The target is the molybdopterin synthase sulfur carrier subunit from a Thermoprotei archaeon, a small protein that supplies sulfur for building the molybdenum cofactor. The binder is an antibody Fv, with a heavy-chain and a light-chain variable domain. Residues are numbered sequentially along each chain shown, not by an antibody scheme.

Target sequence: MKVKVLLASVFREAAGRKELEEEVPEGFKLADLLHELASRFQGAFNKVLTPSGEVNEDVLLFLNGMSLKKADLELKEGDLIMITSEVVGSR

Starting binder sequence: VH: QVQLQQPGAELVKPGASVKMSCKASGYTSKFSVYTWVKQRPGQGLEWIGDIIPIFDYANYNEKFKSKATLTVDTSSSTAYMQLRSLTSEDSAVYYCARGPLKDYDDPTYYLYWGQGTSVTVSS VL: DIVLTQSPVSLAVSLGQRATISCRASESVVEVGITLMYWYQQKPGQAPKLLIYRASNLQSGIPARFSGSGSRTDFTLTIHPVEADDVATYYCQQDVKMPWTFGGGTKLEIK

The site poses a mixed chemical problem. Target strands present a greasy surface (Leu6, Leu7, Leu60, Phe62, Leu80, Met82) edged by charged residues, among them Lys4, Lys18, Glu19 and Lys69. Beside it runs a loop, Asn64 to Ser67, with exposed backbone and the oily side chain of Met66. A binder must bury the grease, satisfy the loop and respect the charges. Each candidate below carries one or more substitutions and is compared with the running best, at first the starting binder. The structures and the effects described here are computed, not measured: likely, but unverified.

### Candidate 1: heavy-chain positions 57 and 104

Consider heavy-chain Tyr57Ile with Tyr104Asn. Relative to the running best, the affinity of this binder for the target is predicted to be much lowered, so the starting binder stays in place. In it, Tyr57 (CDR-H2) packs against target Lys4, Leu6 and Leu80, while Tyr104 (CDR-H3) covers Met66 and pairs backbone to backbone with Ser67. The model cannot place the altered binder reliably. Loss of two aromatic rings may be to blame, but the two changes cannot be separated.

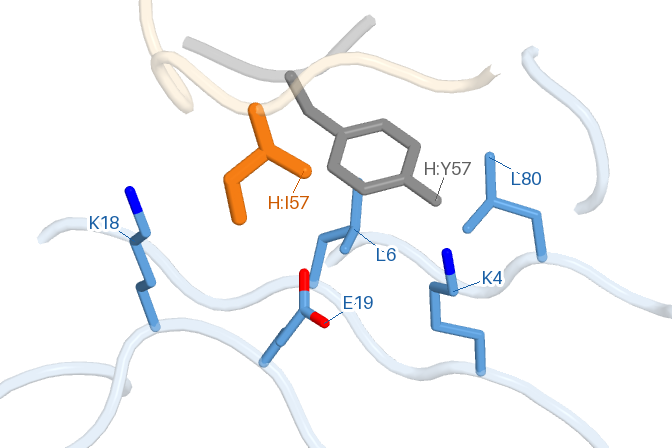
Close-up of heavy-chain Tyr57Ile near target Lys4, Leu6 and Leu80, with the old side chain gray, the new one orange and the target's residues blue. Dashes in these pictures mark polar contacts in a single prediction; only those that persist from model to model count as bonds in the text.

### Candidate 2: heavy-chain positions 55 and 59

Against the running best, heavy-chain Phe55Leu with Asn59Trp is predicted to leave the binder a far poorer binder, and neither substitution is kept. Phe55 (CDR-H2) is the most heavily engaged side chain in the starting interface, lying against target Leu6, Leu7, Ala8, Met82, Ile83 and Thr84. Asn59 only grazes Leu80. No dependable placement emerges for the new pair. Leucine is smaller than phenylalanine and probably fills this broad greasy surface less well, though Trp59 may share the blame.

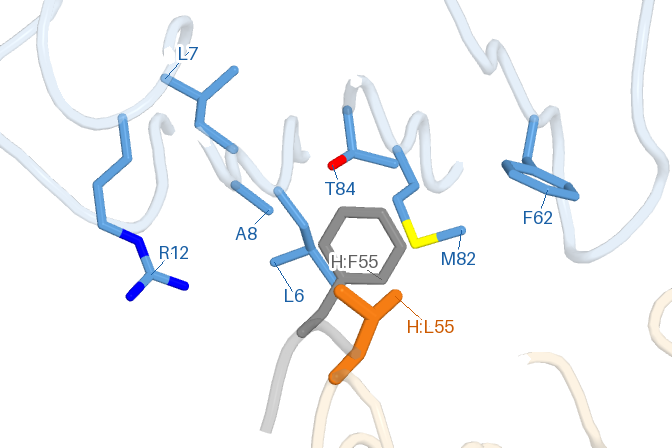
Close-up of heavy-chain Phe55Leu among target Leu6, Leu7, Ala8, Met82 and Thr84.

### Candidate 3: heavy-chain position 102

Affinity of the binder for the target following heavy-chain Lys102Ser, with the running best as reference, is predicted to decrease, and Lys102 is retained. This CDR-H3 lysine lies over target Gly65 and Met66, its side chain hydrogen-bonds to the backbone of Asn64, and its own backbone pairs with Gly65 and Ser67. Ser102 instead meets Lys4 and Glu19 as the whole binder shifts, and Phe55 loses its contacts with Ile83 and Thr84. Serine is probably too short to do lysine's work along the loop.

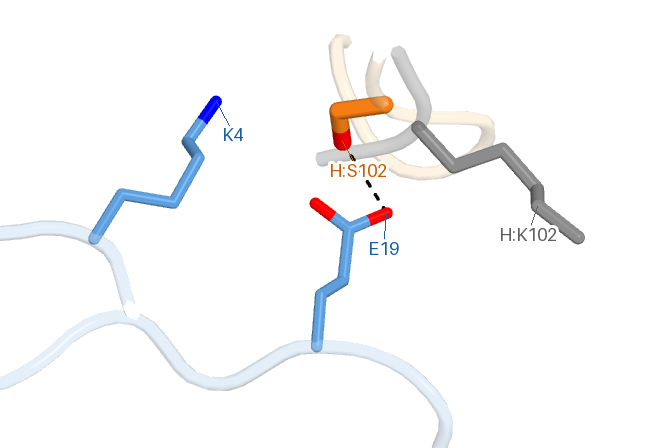
Close-up of heavy-chain Lys102Ser near target Lys4 and Glu19, with the old binder laid onto the new pose.

### Candidate 4: heavy-chain position 57

With heavy-chain Tyr57Arg in place, the binder is predicted to underperform the running best by a wide margin, so Tyr57 remains. The tyrosine rests on target Lys4, Leu6 and Leu80, and the model finds no trustworthy placement for its replacement. Arginine brings a positive charge towards Lys4, which likely repels it.

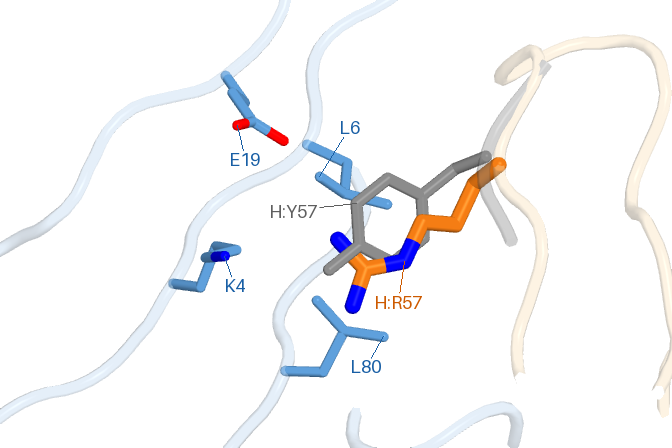
Close-up of heavy-chain Tyr57Arg near target Lys4, Leu6, Glu19 and Leu80.

### Candidate 5: heavy-chain positions 31 and 57

Consider heavy-chain Phe31Tyr with Tyr57Lys. Relative to the running best, the affinity of this binder is predicted to be greatly lowered, and the starting binder is again carried forward. Phe31 (CDR-H1) packs on target Leu60 and Val88; Tyr57 makes the contacts already described. Neither new residue can be placed with confidence. Lysine, like arginine, sets positive charge near Lys4, a plausible cause, but the part played by Tyr31 is unresolved.

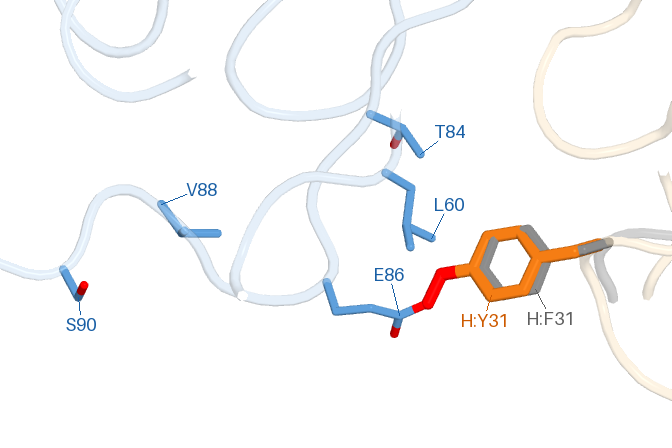
Close-up of heavy-chain Phe31Tyr near target Leu60 and Val88.

### Candidate 6: heavy-chain positions 31, 57 and 102

Against the running best, heavy-chain Phe31Glu, Tyr57Ala and Lys102Gly together are predicted to leave the binder a poorer binder, and none is adopted. Glu31 finds no stable partner on the target, Ala57 keeps only Leu6, and Gly102 keeps its backbone pairing with Gly65 and Ser67 but no side-chain contact. The binder shifts, gaining polar contacts with Arg12, Lys18 and Lys4. These seemingly do not repay the buried side-chain surface given up, though no single change can be held responsible.

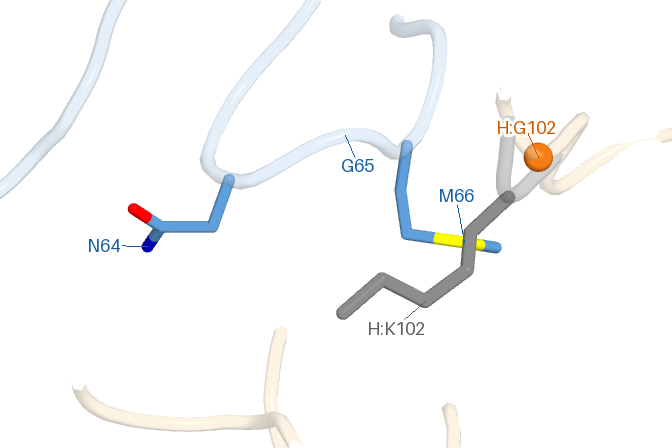
Close-up of heavy-chain Lys102Gly beside target Asn64, Gly65 and Met66.

### Candidate 7: light-chain positions 32 and 35

Affinity of the binder for the target following light-chain Val32Tyr with Thr35Ser, with the running best as reference, is predicted to be maintained; the running best is left as it was. In CDR-L1, Val32 touches target Leu73, whereas Tyr32 spreads over Leu63, Met66, Leu68 and Leu73. Residue 35 makes no lasting contact in either form. The contacts do not explain why the broader packing brings no predicted gain.

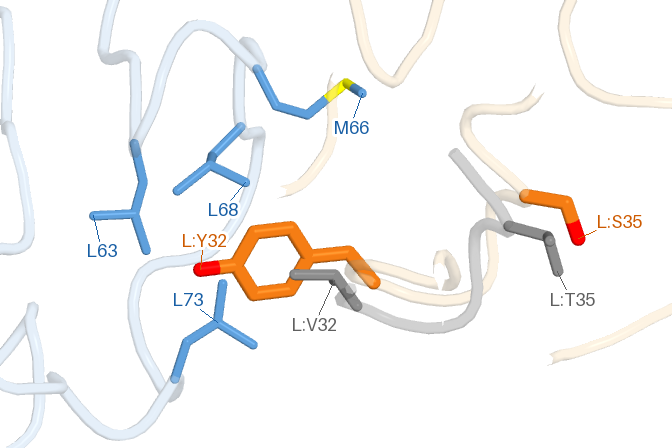
Close-up of light-chain Val32Tyr and Thr35Ser near target Leu63, Met66, Leu68 and Leu73.

### Candidate 8: heavy-chain positions 31 and 55, light-chain position 36

With heavy-chain Phe31Asn and Phe55Tyr and light-chain Leu36Ile in place, the binder is predicted to fall far short of the running best, which is unchanged. The originals all bury grease: Phe31 on target Leu60 and Val88, Phe55 on the Leu6 to Ala8 and Met82 to Thr84 strands, and Leu36 (CDR-L1) on Met66. The new binder has no reliable placement. Added polarity at heavy-chain 31 and 55 probably suits these surroundings poorly, but the effects are not isolated.

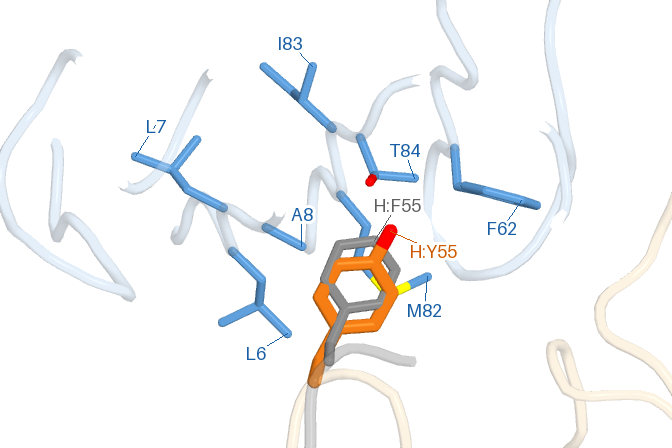
Close-up of heavy-chain Phe55Tyr among target Leu6, Leu7, Ala8, Met82, Ile83 and Thr84.

### Candidate 9: heavy-chain position 105, light-chain positions 34 and 36

Consider heavy-chain Asp105Glu with light-chain Ile34Thr and Leu36Phe. Relative to the running best, the affinity of this binder is predicted to be lowered, and all three originals are kept. Glu105 (CDR-H3) preserves the salt bridge to target Lys69, and Phe36 still covers Met66. Thr34, however, loses the Met66 contact that Ile34 had. Threonine's smaller, more polar side chain may be the weak point, though the three changes arrive together.

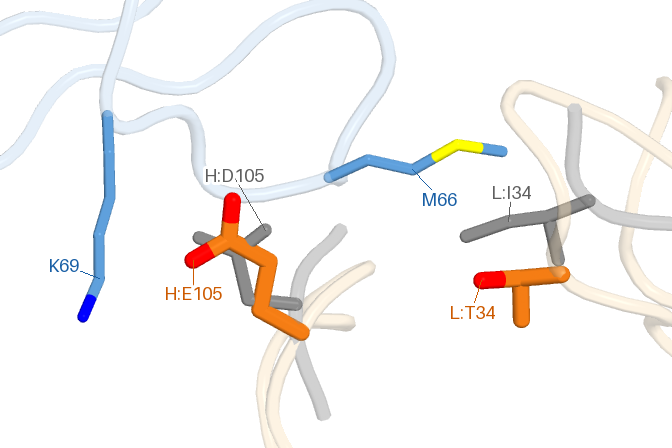
Close-up of heavy-chain Asp105Glu and light-chain Ile34Thr near target Lys69 and Met66.

### Candidate 10: heavy-chain positions 30 and 104

Against the running best, heavy-chain Lys30Arg with Tyr104Pro is predicted to leave the binder a far better binder, and it becomes the new running best. Lys30 (CDR-H1) has no settled contact; the side chain of Arg30 hydrogen-bonds to the backbone of target Ser85. Pro104 still packs on Met66 but gives up the backbone pairing with Ser67. The new polar contact may contribute, but proline's share is unknown.

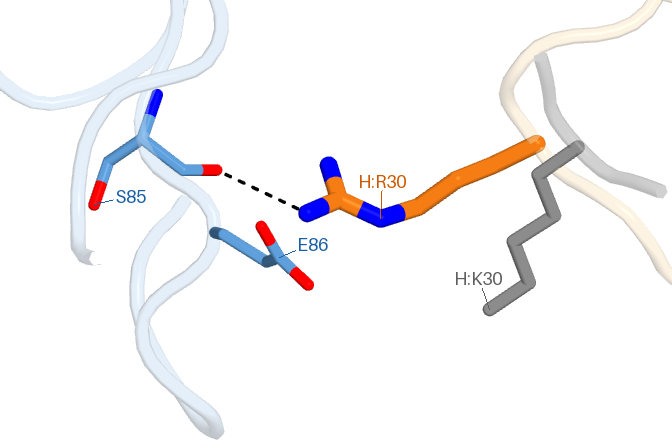
Close-up of heavy-chain Lys30Arg near target Ser85 and Glu86.

### Candidate 11: heavy-chain position 110, light-chain position 35

Affinity of the binder for the target following heavy-chain Tyr110Glu with light-chain Thr35Ser, with the running best as reference, is predicted to hold steady, and neither substitution is carried forward. Neither position has a lasting target contact before or after, which fits the flat result. Small rearrangements occur elsewhere: Tyr57 gains Glu19, and Asp105 loses its packing on Lys69.

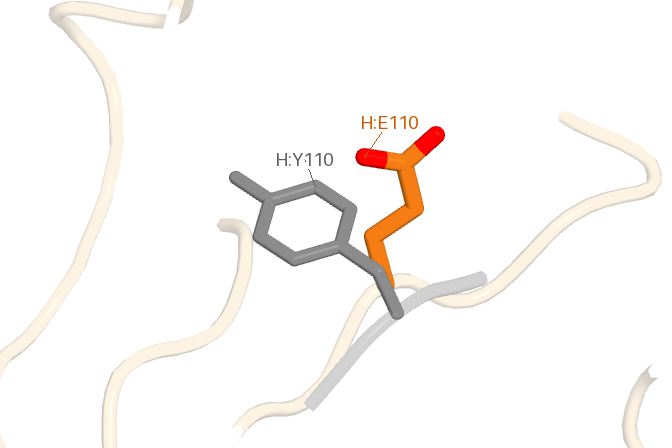
Close-up of heavy-chain Tyr110Glu, with no target residue close enough to be drawn.

### Candidate 12: heavy-chain positions 31 and 102, light-chain position 36

With heavy-chain Phe31Val and Lys102Leu and light-chain Leu36Tyr in place, the binder is predicted to underperform the running best badly, and that design stands. Val31 and Tyr36 have only marginal contact with target Leu60 and Met66, respectively. Leu102 keeps its pairing with Gly65 and Ser67 and its packing on Met66, but loses Gly65 packing and a further backbone bond to Ser67. Arg30 also releases Ser85. Weaker burial is a likely factor, with no way to apportion it.

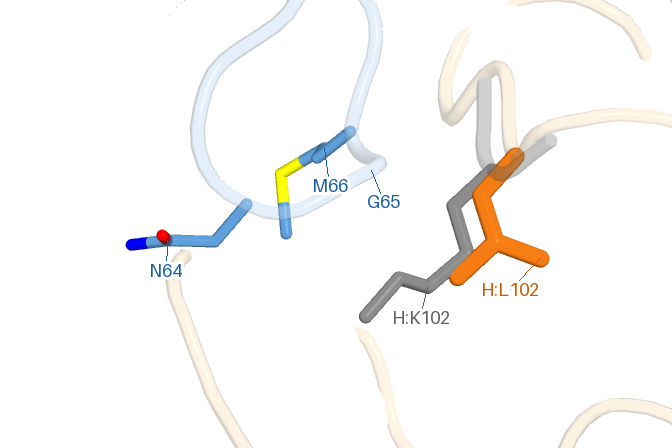
Close-up of heavy-chain Lys102Leu beside target Asn64, Gly65 and Met66.

### Candidate 13: heavy-chain position 57 on the new background

Consider heavy-chain Tyr57Arg, now made in the current running best. Relative to that design, the affinity of this binder is predicted to be severely lowered, and Tyr57 is kept. Here the model does place the arginine: it forms a salt bridge with target Glu19 and touches Leu6, but sits near the like charge of Lys4 and loses Leu80. Arg30 also loses its bond to Ser85. One salt bridge apparently cannot offset the repulsion and lost packing.

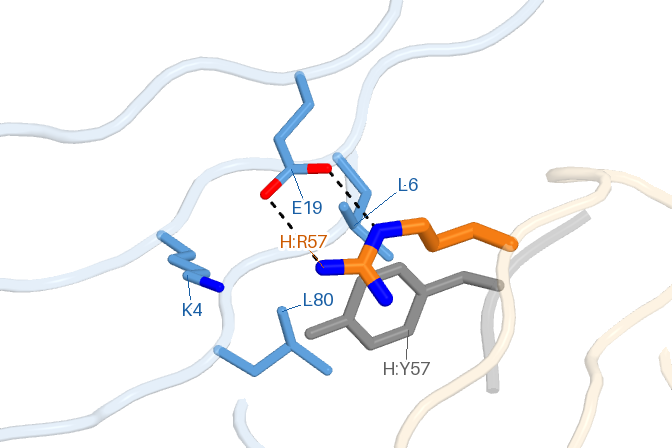
Close-up of heavy-chain Tyr57Arg near target Lys4, Leu6, Glu19 and Leu80.

### Candidate 14: heavy-chain position 101

Against the running best, heavy-chain Leu101Ile is predicted to leave the binder a far poorer binder, so Leu101 stays. Both side chains, in CDR-H3, pack on target Phe62 and Gly65. Nearby, Lys102 loses a backbone bond to Ser67 and Asp105 its packing on Lys69. Isoleucine's different branching may disturb the loop, but the contacts do not fully account for so large a drop.

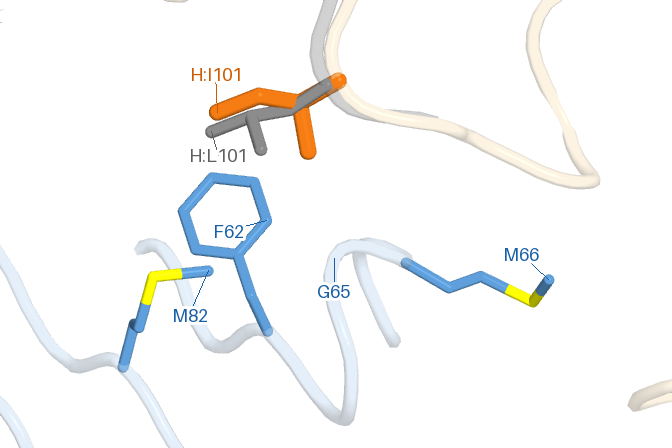
Close-up of heavy-chain Leu101Ile near target Phe62 and Gly65.

### Candidate 15: heavy-chain positions 31, 32 and 54

Affinity of the binder for the target following heavy-chain Phe31Leu, Ser32Asp and Ile54Leu, with the running best as reference, is predicted to increase, and all three are carried forward. Leu31 keeps the greasy contact with target Leu60, Asp32 touches nothing steadily, just as Ser32 did, and Leu54 (CDR-H2) holds Thr84 more loosely than Ile54. The contacts do not reveal the source of the gain, nor which substitution supplies it.

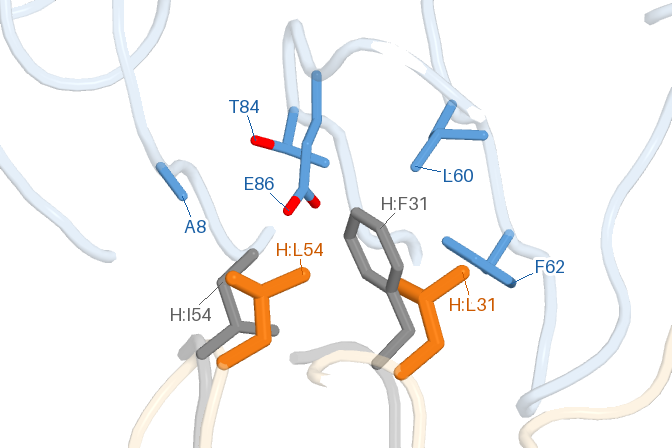
Close-up of heavy-chain Phe31Leu and Ile54Leu near target Leu60, Ala8 and Thr84.

### Candidate 16: light-chain position 99

With light-chain Pro99Arg in place, the binder is predicted to outperform the running best, and it takes over that role. Neither Pro99 nor Arg99 (CDR-L3) has a steady target contact. The differences lie close by: light-chain Lys97 now packs on target Asn64 and its side chain hydrogen-bonds to the backbone of Glu77, while light-chain Glu31 hydrogen-bonds to Asn64. Replacing proline may let the loop settle differently, an indirect effect at most.

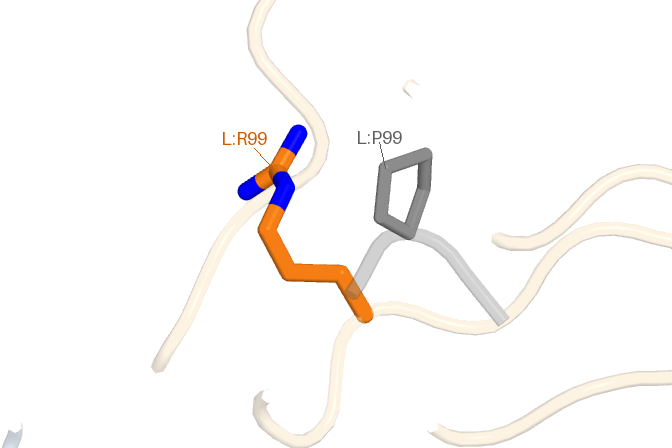
Close-up of light-chain Pro99Arg, with no target residue close enough to be drawn.

### The overall best

Candidate 16 is the overall best, predicted to bind far better than the starting binder. It combines heavy-chain Arg30, Leu31, Asp32, Leu54 and Pro104 with light-chain Arg99.

Final binder sequence: VH: QVQLQQPGAELVKPGASVKMSCKASGYTSRLDVYTWVKQRPGQGLEWIGDIIPLFDYANYNEKFKSKATLTVDTSSSTAYMQLRSLTSEDSAVYYCARGPLKDPDDPTYYLYWGQGTSVTVSS VL: DIVLTQSPVSLAVSLGQRATISCRASESVVEVGITLMYWYQQKPGQAPKLLIYRASNLQSGIPARFSGSGSRTDFTLTIHPVEADDVATYYCQQDVKMRWTFGGGTKLEIK

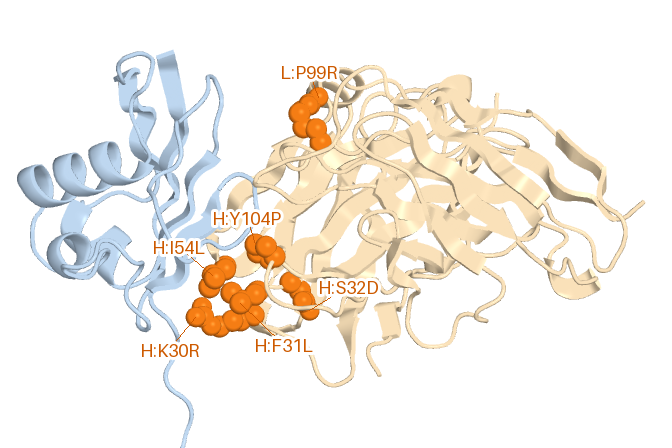
The whole final complex, with the target pale blue, the binder pale orange and the side chains that differ from the start as orange spheres.

### What this target wants from a binder

The predictions favor a heavy-chain core that buries the target's greasy strands. Position 57 calls for tyrosine: arginine alone fails on two backgrounds, and isoleucine, lysine and alanine fail in company. Positive charge beside Lys4 is best avoided, even with Glu19 in reach. Position 101 favors leucine, since isoleucine alone costs much. Position 55 appears to want phenylalanine, and position 31 a greasy side chain such as leucine or phenylalanine, but these readings rest on combined substitutions.

Along the Asn64 to Ser67 loop, the predictions favor lysine at heavy-chain 102; serine alone is worse, and glycine and leucine appear only in losing combinations. An acid at heavy-chain 105 can pair with Lys69. Arg30 and Pro104 are favored as a pair, their separate merits unknown.

On the light-chain, greasy residues at 34 and 36 suit Met66, though no substitution there is tested alone. Position 32 accepts valine or tyrosine, and Arg99 is favored without touching the target itself. The broader lesson is to protect the packed core first, then seek gains at its edges, remembering that a new contact does not guarantee a better predicted binder.